# Mutating a minibinder against a Pseudomonadota cupin

The target is a cupin from Pseudomonadota.

Target sequence: MSNTKDWAFSHDLATAAKWTPGLREIFEYRDLGIKDGTKGDYVAHLIRHNGKKTKDEVQQWHVHDCTFQLVYVLNGWATFEYAGQGQKTIRKGDCINQIPGIAHREIACSEDFEVFEIVAPANFKTRIVDAPQQQQAAE

Starting binder sequence: SELIELAKSAVDENKFDIGEALVDAIKEDVEDSEKIQVKLNKDEDDNPSALSVTVLDKDNIIVAKIFADFNEKEIYVYDEDDSGYFSI

The predicted pose of the binder on its target:
Amino acid sequence: MSNTKDWAFSHDLATAAKWTPGLREIFEYRDLGIKDGTKGDYVAHLIRHNGKKTKDEVQQWHVHDCTFQLVYVLNGWATFEYAGQGQKTIRKGDCINQIPGIAHREIACSEDFEVFEIVAPANFKTRIVDAPQQQQAAE
Amino acid sequence: SELIELAKSAVDENKFDIGEALVDAIKEDVEDSEKIQVKLNKDEDDNPSALSVTVLDKDNIIVAKIFADFNEKEIYVYDEDDSGYFSI
Repeated sequence: MSNTKDWAFSHDLATAAKWTPGLREIFEYRDLGIKDGTKGDYVAHLIRHNGKKTKDEVQQWHVHDCTFQLVYVLNGWATFEYAGQGQKTIRKGDCINQIPGIAHREIACSEDFEVFEIVAPANFKTRIVDAPQQQQAAE
Repeated sequence: SELIELAKSAVDENKFDIGEALVDAIKEDVEDSEKIQVKLNKDEDDNPSALSVTVLDKDNIIVAKIFADFNEKEIYVYDEDDSGYFSI
């Protein structure tokens, strides 16, 4: 953890937002300046469906090696699978405590889906994993 | 690093419409201990729209991503410092 005396104040303007692709073709990210301002202790994004109509696949199962991940739904909906929790459809106004190391994947979302996300630390790792229950059941 | 330079060269040479050749070149550039996942995305009409290459280490950790958008003719390269773009 960094020394907060080294942190920088920032005011990220929505009117100057830059949106870049991320892990998936249908999503784009707006960086909010928190990684830089906190010296990597936290990262925060807006993440939204970019409106592209492509043949897409269900996301692979994965985990994030983080200590904290918050996902707050700003618009639309998405359905995720979470190990041990089943399918969860999250909608505008909902908040998910996506606990450290929980295996998950997105299976569908609306074309207007958008979330606010905070993750700690900013340099968290993402690992592709086998389906937790399907792997055990299939064998 | 070698993968990033290859991706930039492909953009500079405007080779997005030769997706399988780009995939083959990327496979030759990765280290033996790394794995790659390659996905050719298609639009509603079954036309190629993007190429996604994800590089995994021996523990299946994402260490790099290349995303080439054939329609916008843009290429995006992410490394371990860009992990925030691998979220959700």

All structures here are computed rather than measured, as is every verdict on whether a mutation strengthens, weakens or maintains binding.

## I88L

Q: The starting binder is the first baseline, the design to beat. How does I88L, at its C-terminus, compare?

A: Predicted affinity is about the same, so the baseline stays. Isoleucine rests against target I47 and F80, while its backbone hydrogen-bonds to target H64, H104 and E117. Leucine adds target F27, V71 and V115 and trades the H64 bond for one to H62. This hydrophobic pocket seems to accept either isomer.

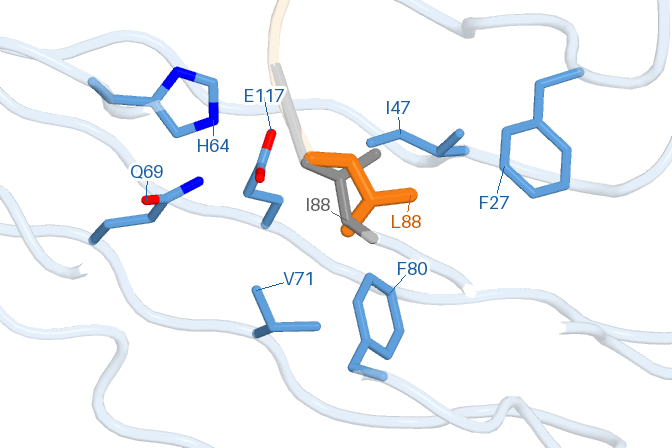
I88L with target F27, I47, H64, Q69, V71, F80 and E117; close-ups show old side chains in gray, new ones in orange and target residues in blue. Dashes in these pictures mark polar contacts in a single prediction; only those that persist from model to model count as bonds in the text.

## K39R, D43E, D46N and E72P

Q: What do K39R, D43E, D46N and E72P do together?

A: Predicted binding hardly moves, and none is kept. Binder R39 forms salt bridges with target E25 and E57, where lysine only grazed E57. Neutral N46 gives up the binder's salt bridge to target K55, while positions 43 and 72 have little contact before or after. Gains and losses may cancel.

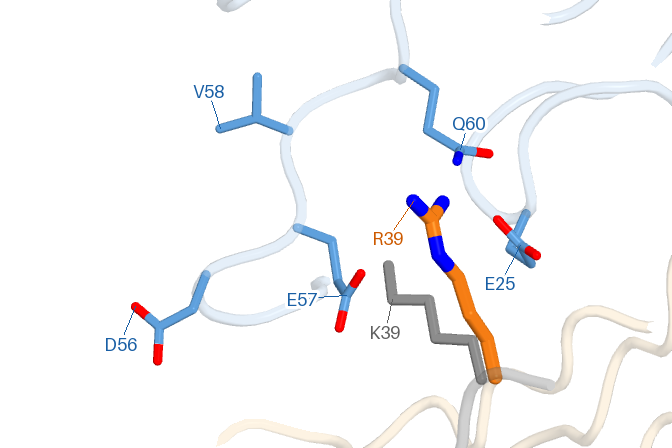
K39R with target E25, D56, E57, V58 and Q60.

## K58E

Q: Does reversing a loop charge with K58E matter?

A: The mutant performs like the baseline in silico and is set aside. Neither side chain makes lasting contact with the target, which probably explains the indifference to charge.

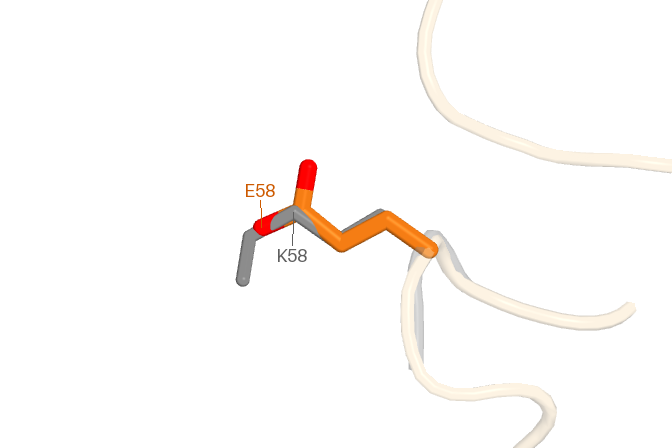
K58E, with no target residue near enough to draw.

## Y76S

Q: What follows from Y76S in the binder's fourth strand?

A: Predicted affinity holds steady, and the baseline keeps tyrosine. The ring lies against target P21, which serine only brushes, while binder Q37 gains a hydrogen bond to target Q60. The ring contact appears dispensable here.

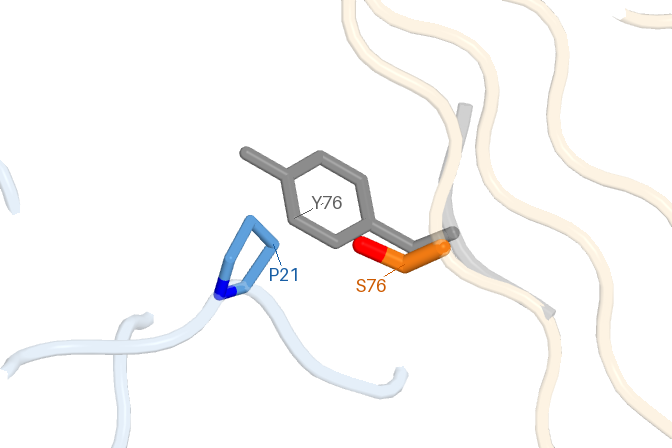
Y76S with target P21.

## K27V, K65H, K73E and Y78F

Q: How does the combination K27V, K65H, K73E and Y78F fare?

A: It is predicted to bind better and becomes the baseline, carrying all four mutations forward. In the binder's third strand, H65 retains lysine's contact with target L23 and its hydrogen bond to that residue's backbone, but drops the bond to G22. In the fourth strand, F78 replaces tyrosine's hydrogen bond to the target P21 backbone with packing against P21 and G22. Binder positions 27 and 73 stay off the interface.

Elsewhere, binder Q37 bonds to target Q60 and binder I88 reaches target V115. Rings may suit the largely nonpolar target loop from P21 to L23, but no single mutation can be credited.

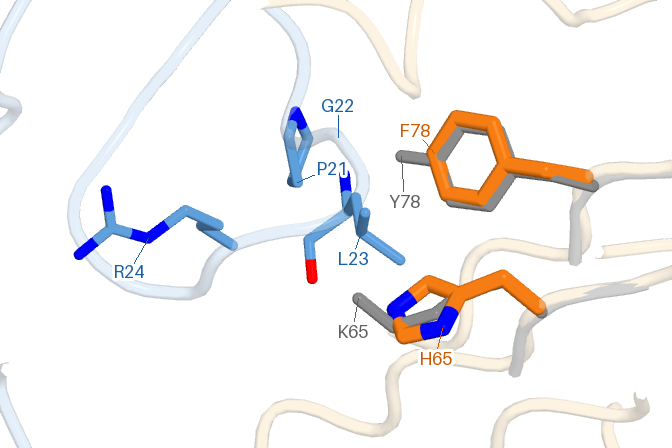
K65H and Y78F with target P21, G22, L23 and R24.

## D17E

Q: What is the effect of D17E in the binder's second helix?

A: Predicted binding is essentially unchanged, so D17 stays. Neither acid engages the target. The backbone bond from binder I88 to target H64 disappears without evident cost.

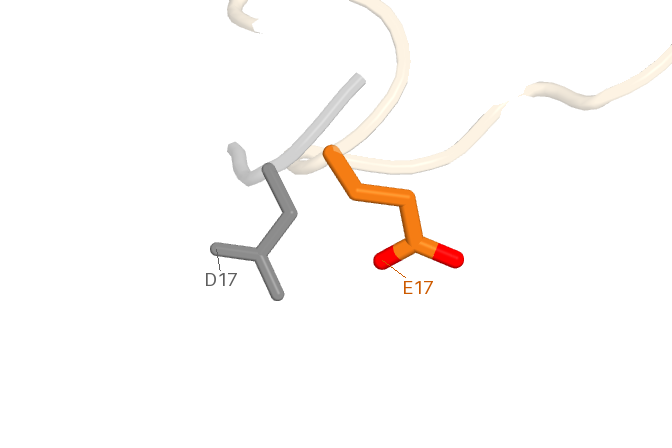
D17E, with no target residue within drawing range.

## N60I, I61Q, D69W and S83L

Q: How does the binder respond to N60I, I61Q, D69W and S83L?

A: Predicted affinity is much lower, and the baseline stands. Binder positions 60 and 61 retain their contacts with target K125, R127 and I128. Binder W69, however, leans on target E25 and K52 in place of aspartate's salt bridge to K52. Binder L83 loses serine's contact with target N123 and its hydrogen bond to the F124 backbone, and binder I88 loses its bond to target E117.

Replacing polar partners with hydrophobic bulk is a plausible cause, though the mutations are not separated.

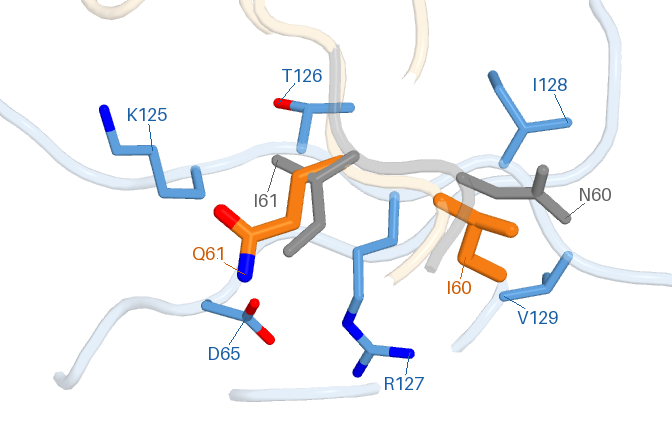
N60I and I61Q with target D65, K125, T126, R127, I128 and V129.

## F78W

Q: What does a larger ring, F78W, do in the fourth strand?

A: The mutant is predicted to bind about equally well, and F78 remains. Tryptophan covers the same target residues, P21 and G22, so its extra surface seems to find nothing more to hold.

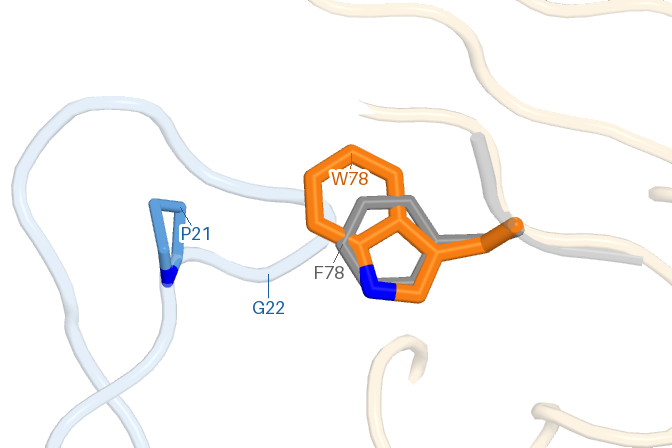
F78W with target P21 and G22.

## I62S

Q: What happens with I62S, in a binder loop?

A: It underperforms badly in silico and is discarded. Isoleucine nestles against target L23, T126 and I128. Serine preserves the backbone hydrogen bond with T126 but none of that packing, suggesting that this patch needs a sizeable nonpolar side chain. Farther away, binder F67 leaves target P21, and binder I88 loses its bonds to target H64 and E117.

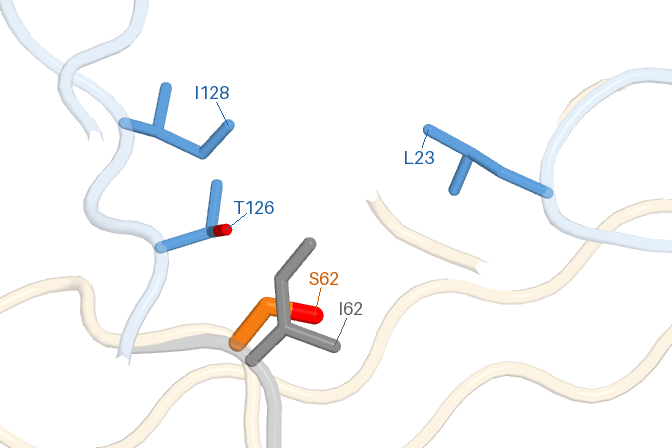
I62S with target L23, T126 and I128.

## D69L, Y76G, S83D and I88V

Q: Where do D69L, Y76G, S83D and I88V leave the design?

A: They are predicted to impair binding severely, and none is adopted. Binder L69 cannot form the salt bridge with target K52, G76 leaves target P21, and D83 loses serine's bond to the target F124 backbone. The shorter binder V88 still meets target I47 and F80 but not F27, F113 or V115, and its backbone holds only target H62, releasing H64, H104 and E117.

An underfilled pocket may contribute. However, the mutant containing D69W and S83L also suffers, so those positions are suspects too.

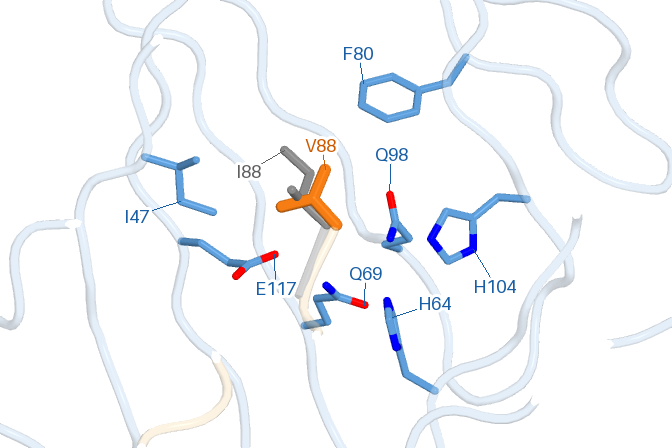
I88V with target I47, H64, Q69, F80, Q98, H104 and E117.

## K42M, L56A, H65L and F86W

Q: What results from K42M, L56A, H65L and F86W?

A: This mutant is predicted to bind far worse, so the baseline is retained. Binder M42 gains a backbone bond with target K55, but A56 loses leucine's contact with target I128. Binder L65 shifts to target G22, abandoning histidine's packing and hydrogen bond at L23. Binder W86 only skims L23, against which phenylalanine sat, and binder I62 loses it too.

The shared theme is a looser hold on target L23 and I128, a likely explanation that singles out no one mutation.

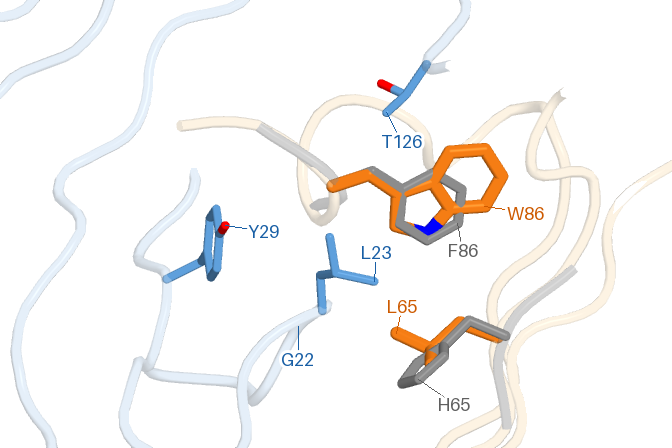
F86W and H65L with target G22, L23, Y29 and T126.

## D59E

Q: Does lengthening a loop acid with D59E make a difference?

A: Predicted affinity stays level, and the mutation is left behind. Binder D59 bonds through its backbone to target R127, whereas glutamate makes only glancing contact. That bond seems to contribute little.

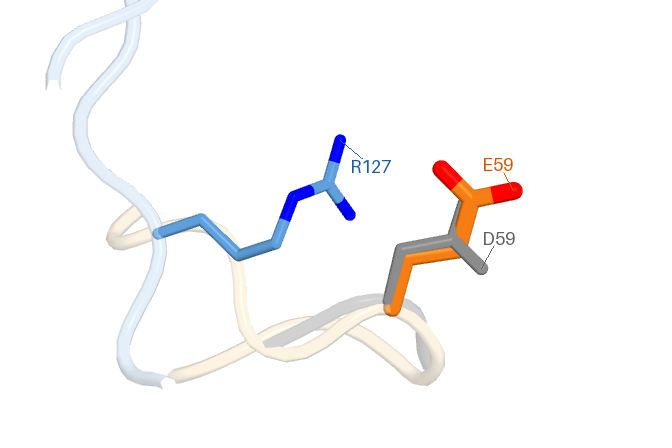
D59E with target R127.

## K42A, N60Q, F67N and S87F

Q: What is the net effect of K42A, N60Q, F67N and S87F?

A: The mutant matches the baseline in silico without replacing it. Binder position 42 stays peripheral, Q60 maintains the hold on target I128, and N67 loses phenylalanine's packing against target P21 and E25. Binder S87 was bonded to target Y29 and E117; F87 instead lies against target L23, R24 and H62, with a backbone bond to H64. New contacts, including a salt bridge from binder K39 to target E25, may offset the losses.

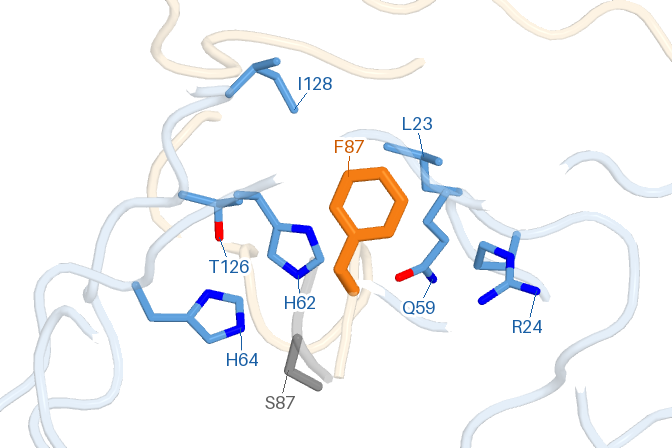
S87F with target L23, R24, Q59, H62, H64, T126 and I128.

## I62A

Q: How does I62A, which is small but nonpolar, compare with the baseline?

A: Predicted affinity is lower, so isoleucine stays. Like serine, alanine retains the backbone bond with target T126 but loses the side-chain contacts with target L23, T126 and I128. Both results point to a need for hydrophobic bulk. The drop is milder than with serine, perhaps because alanine brings no hydroxyl into the patch.

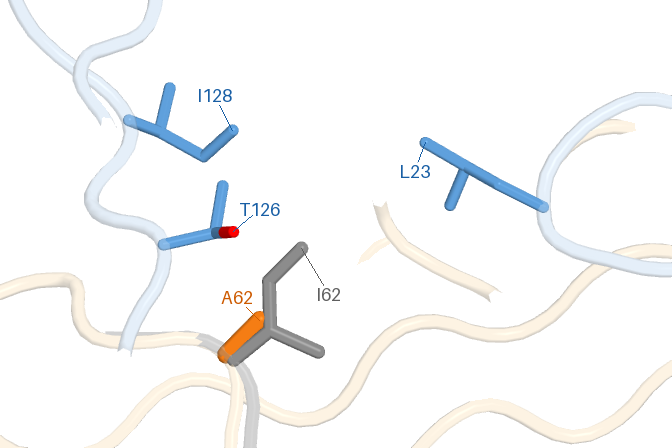
I62A with target L23, T126 and I128.

## I26L

Q: What comes of I26L in the second helix?

A: It outperforms the baseline in silico and is carried forward as the new one. Neither residue has a stable contact with the target, so the contacts do not explain the gain. Leucine generally favors helices more than isoleucine does, and an effect on the binder's own fold is possible.

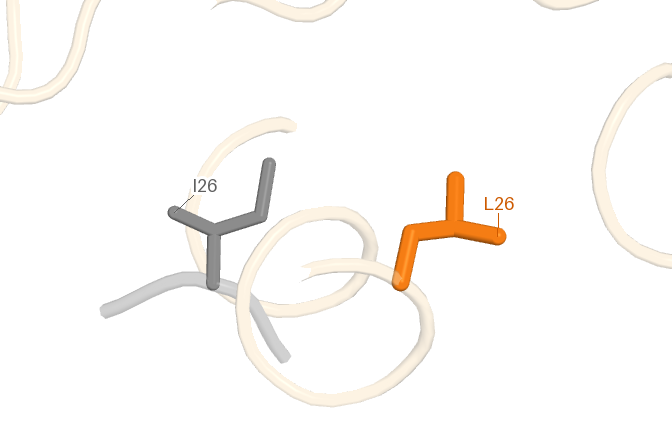
I26L, with the old binder laid onto the new pose and no target residue close enough to draw.

## N60E

Q: What does introducing a charge with N60E do?

A: It is predicted to leave binding much as it is, and N60 stays. Both residues lie against target I128 and pair with it backbone to backbone. Isoleucine and glutamine also preserve this pairing, which seems to depend little on the side chain.

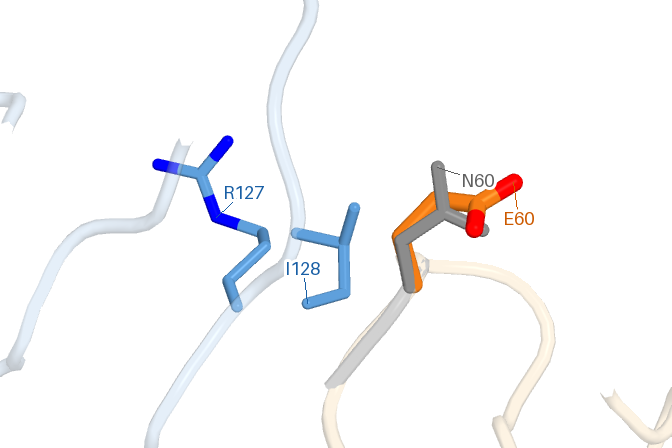
N60E with target R127 and I128.

## D59E, F78H, E80D and F86Y

Q: How do D59E, F78H, E80D and F86Y perform as a set?

A: The mutant is predicted to bind worse and is not kept. Binder H78 only brushes target P21 and G22, which phenylalanine covered. Binder Y86 still meets target L23, and positions 59 and 80 remain marginal. Hydrogen bonds from binder S83 to target A122 and binder S87 to target Y29 also vanish.

D59E alone was neutral on the previous baseline. Since tryptophan is tolerated at 78, the smaller, more polar histidine is a reasonable but unproven suspect.

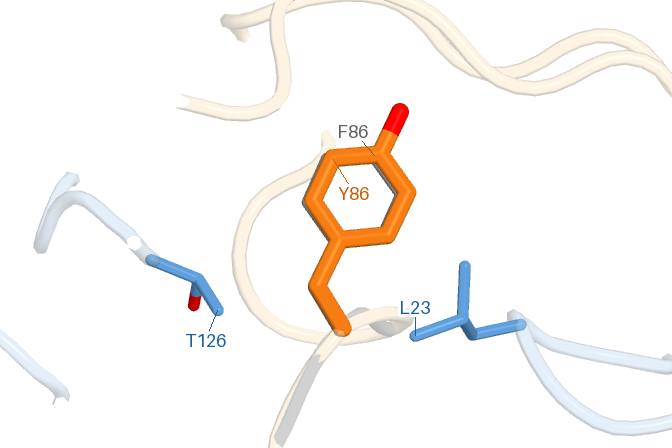
F86Y with target L23 and T126.

## K39M

Q: What does removing a charge with K39M do in the first strand?

A: Predicted affinity is comparable, and the baseline keeps lysine. Methionine gives up the salt bridge to target E57, and binder S87 loses a hydrogen bond to target Y29. Neither appears essential by itself.

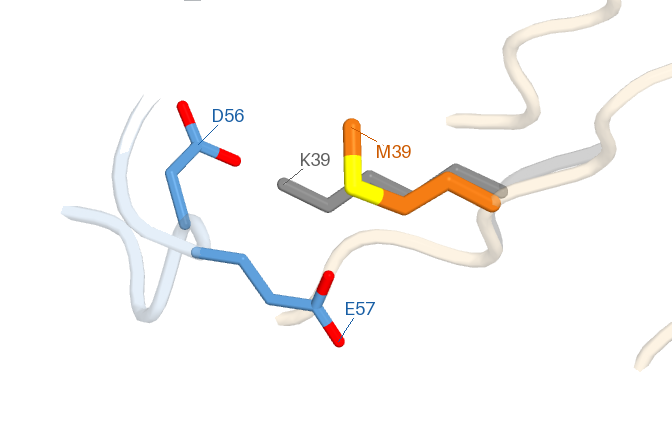
K39M with target D56 and E57.

## The best design and what the target favors

The best design carries I26L, K27V, K65H, K73E and Y78F. It is predicted to bind far better than the starting binder, and its interface is modelled with confidence.

Final binder sequence: SELIELAKSAVDENKFDIGEALVDALVEDVEDSEKIQVKLNKDEDDNPSALSVTVLDKDNIIVAHIFADFNEEEIYVFDEDDSGYFSI

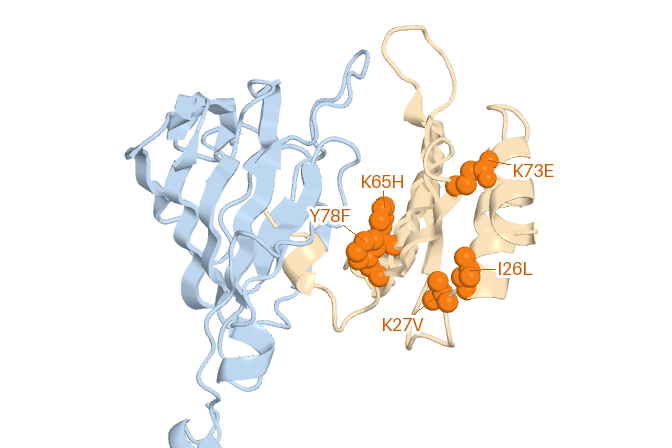
The whole final complex, with the target in pale blue, the binder in pale orange and side chains that differ from the start as orange spheres.

The predictions most clearly favor a bulky hydrophobic residue at binder position 62, where isoleucine bridges target L23, T126 and I128. They accept isoleucine or leucine at binder 88, whose side chain enters the pocket around target F27, I47 and V115 while its backbone bonds to nearby histidines and E117. Along target P21 to L23, they favor phenylalanine or tryptophan at binder 78 and, on evidence from combined mutations, histidine at 65 and phenylalanine at 86. Away from the interface, leucine is preferred at binder 26.

Binder D69, paired with target K52, and binder S83, bonded to the target backbone at A122 and F124, look worth preserving, although neither is tested alone. Binder positions 39, 58, 59, 60 and 76 tolerate the single mutations tried. Above all, the predictions argue against small side chains at binder 62, and against combinations that underfill the C-terminal pocket or loosen the hold on target L23 and I128.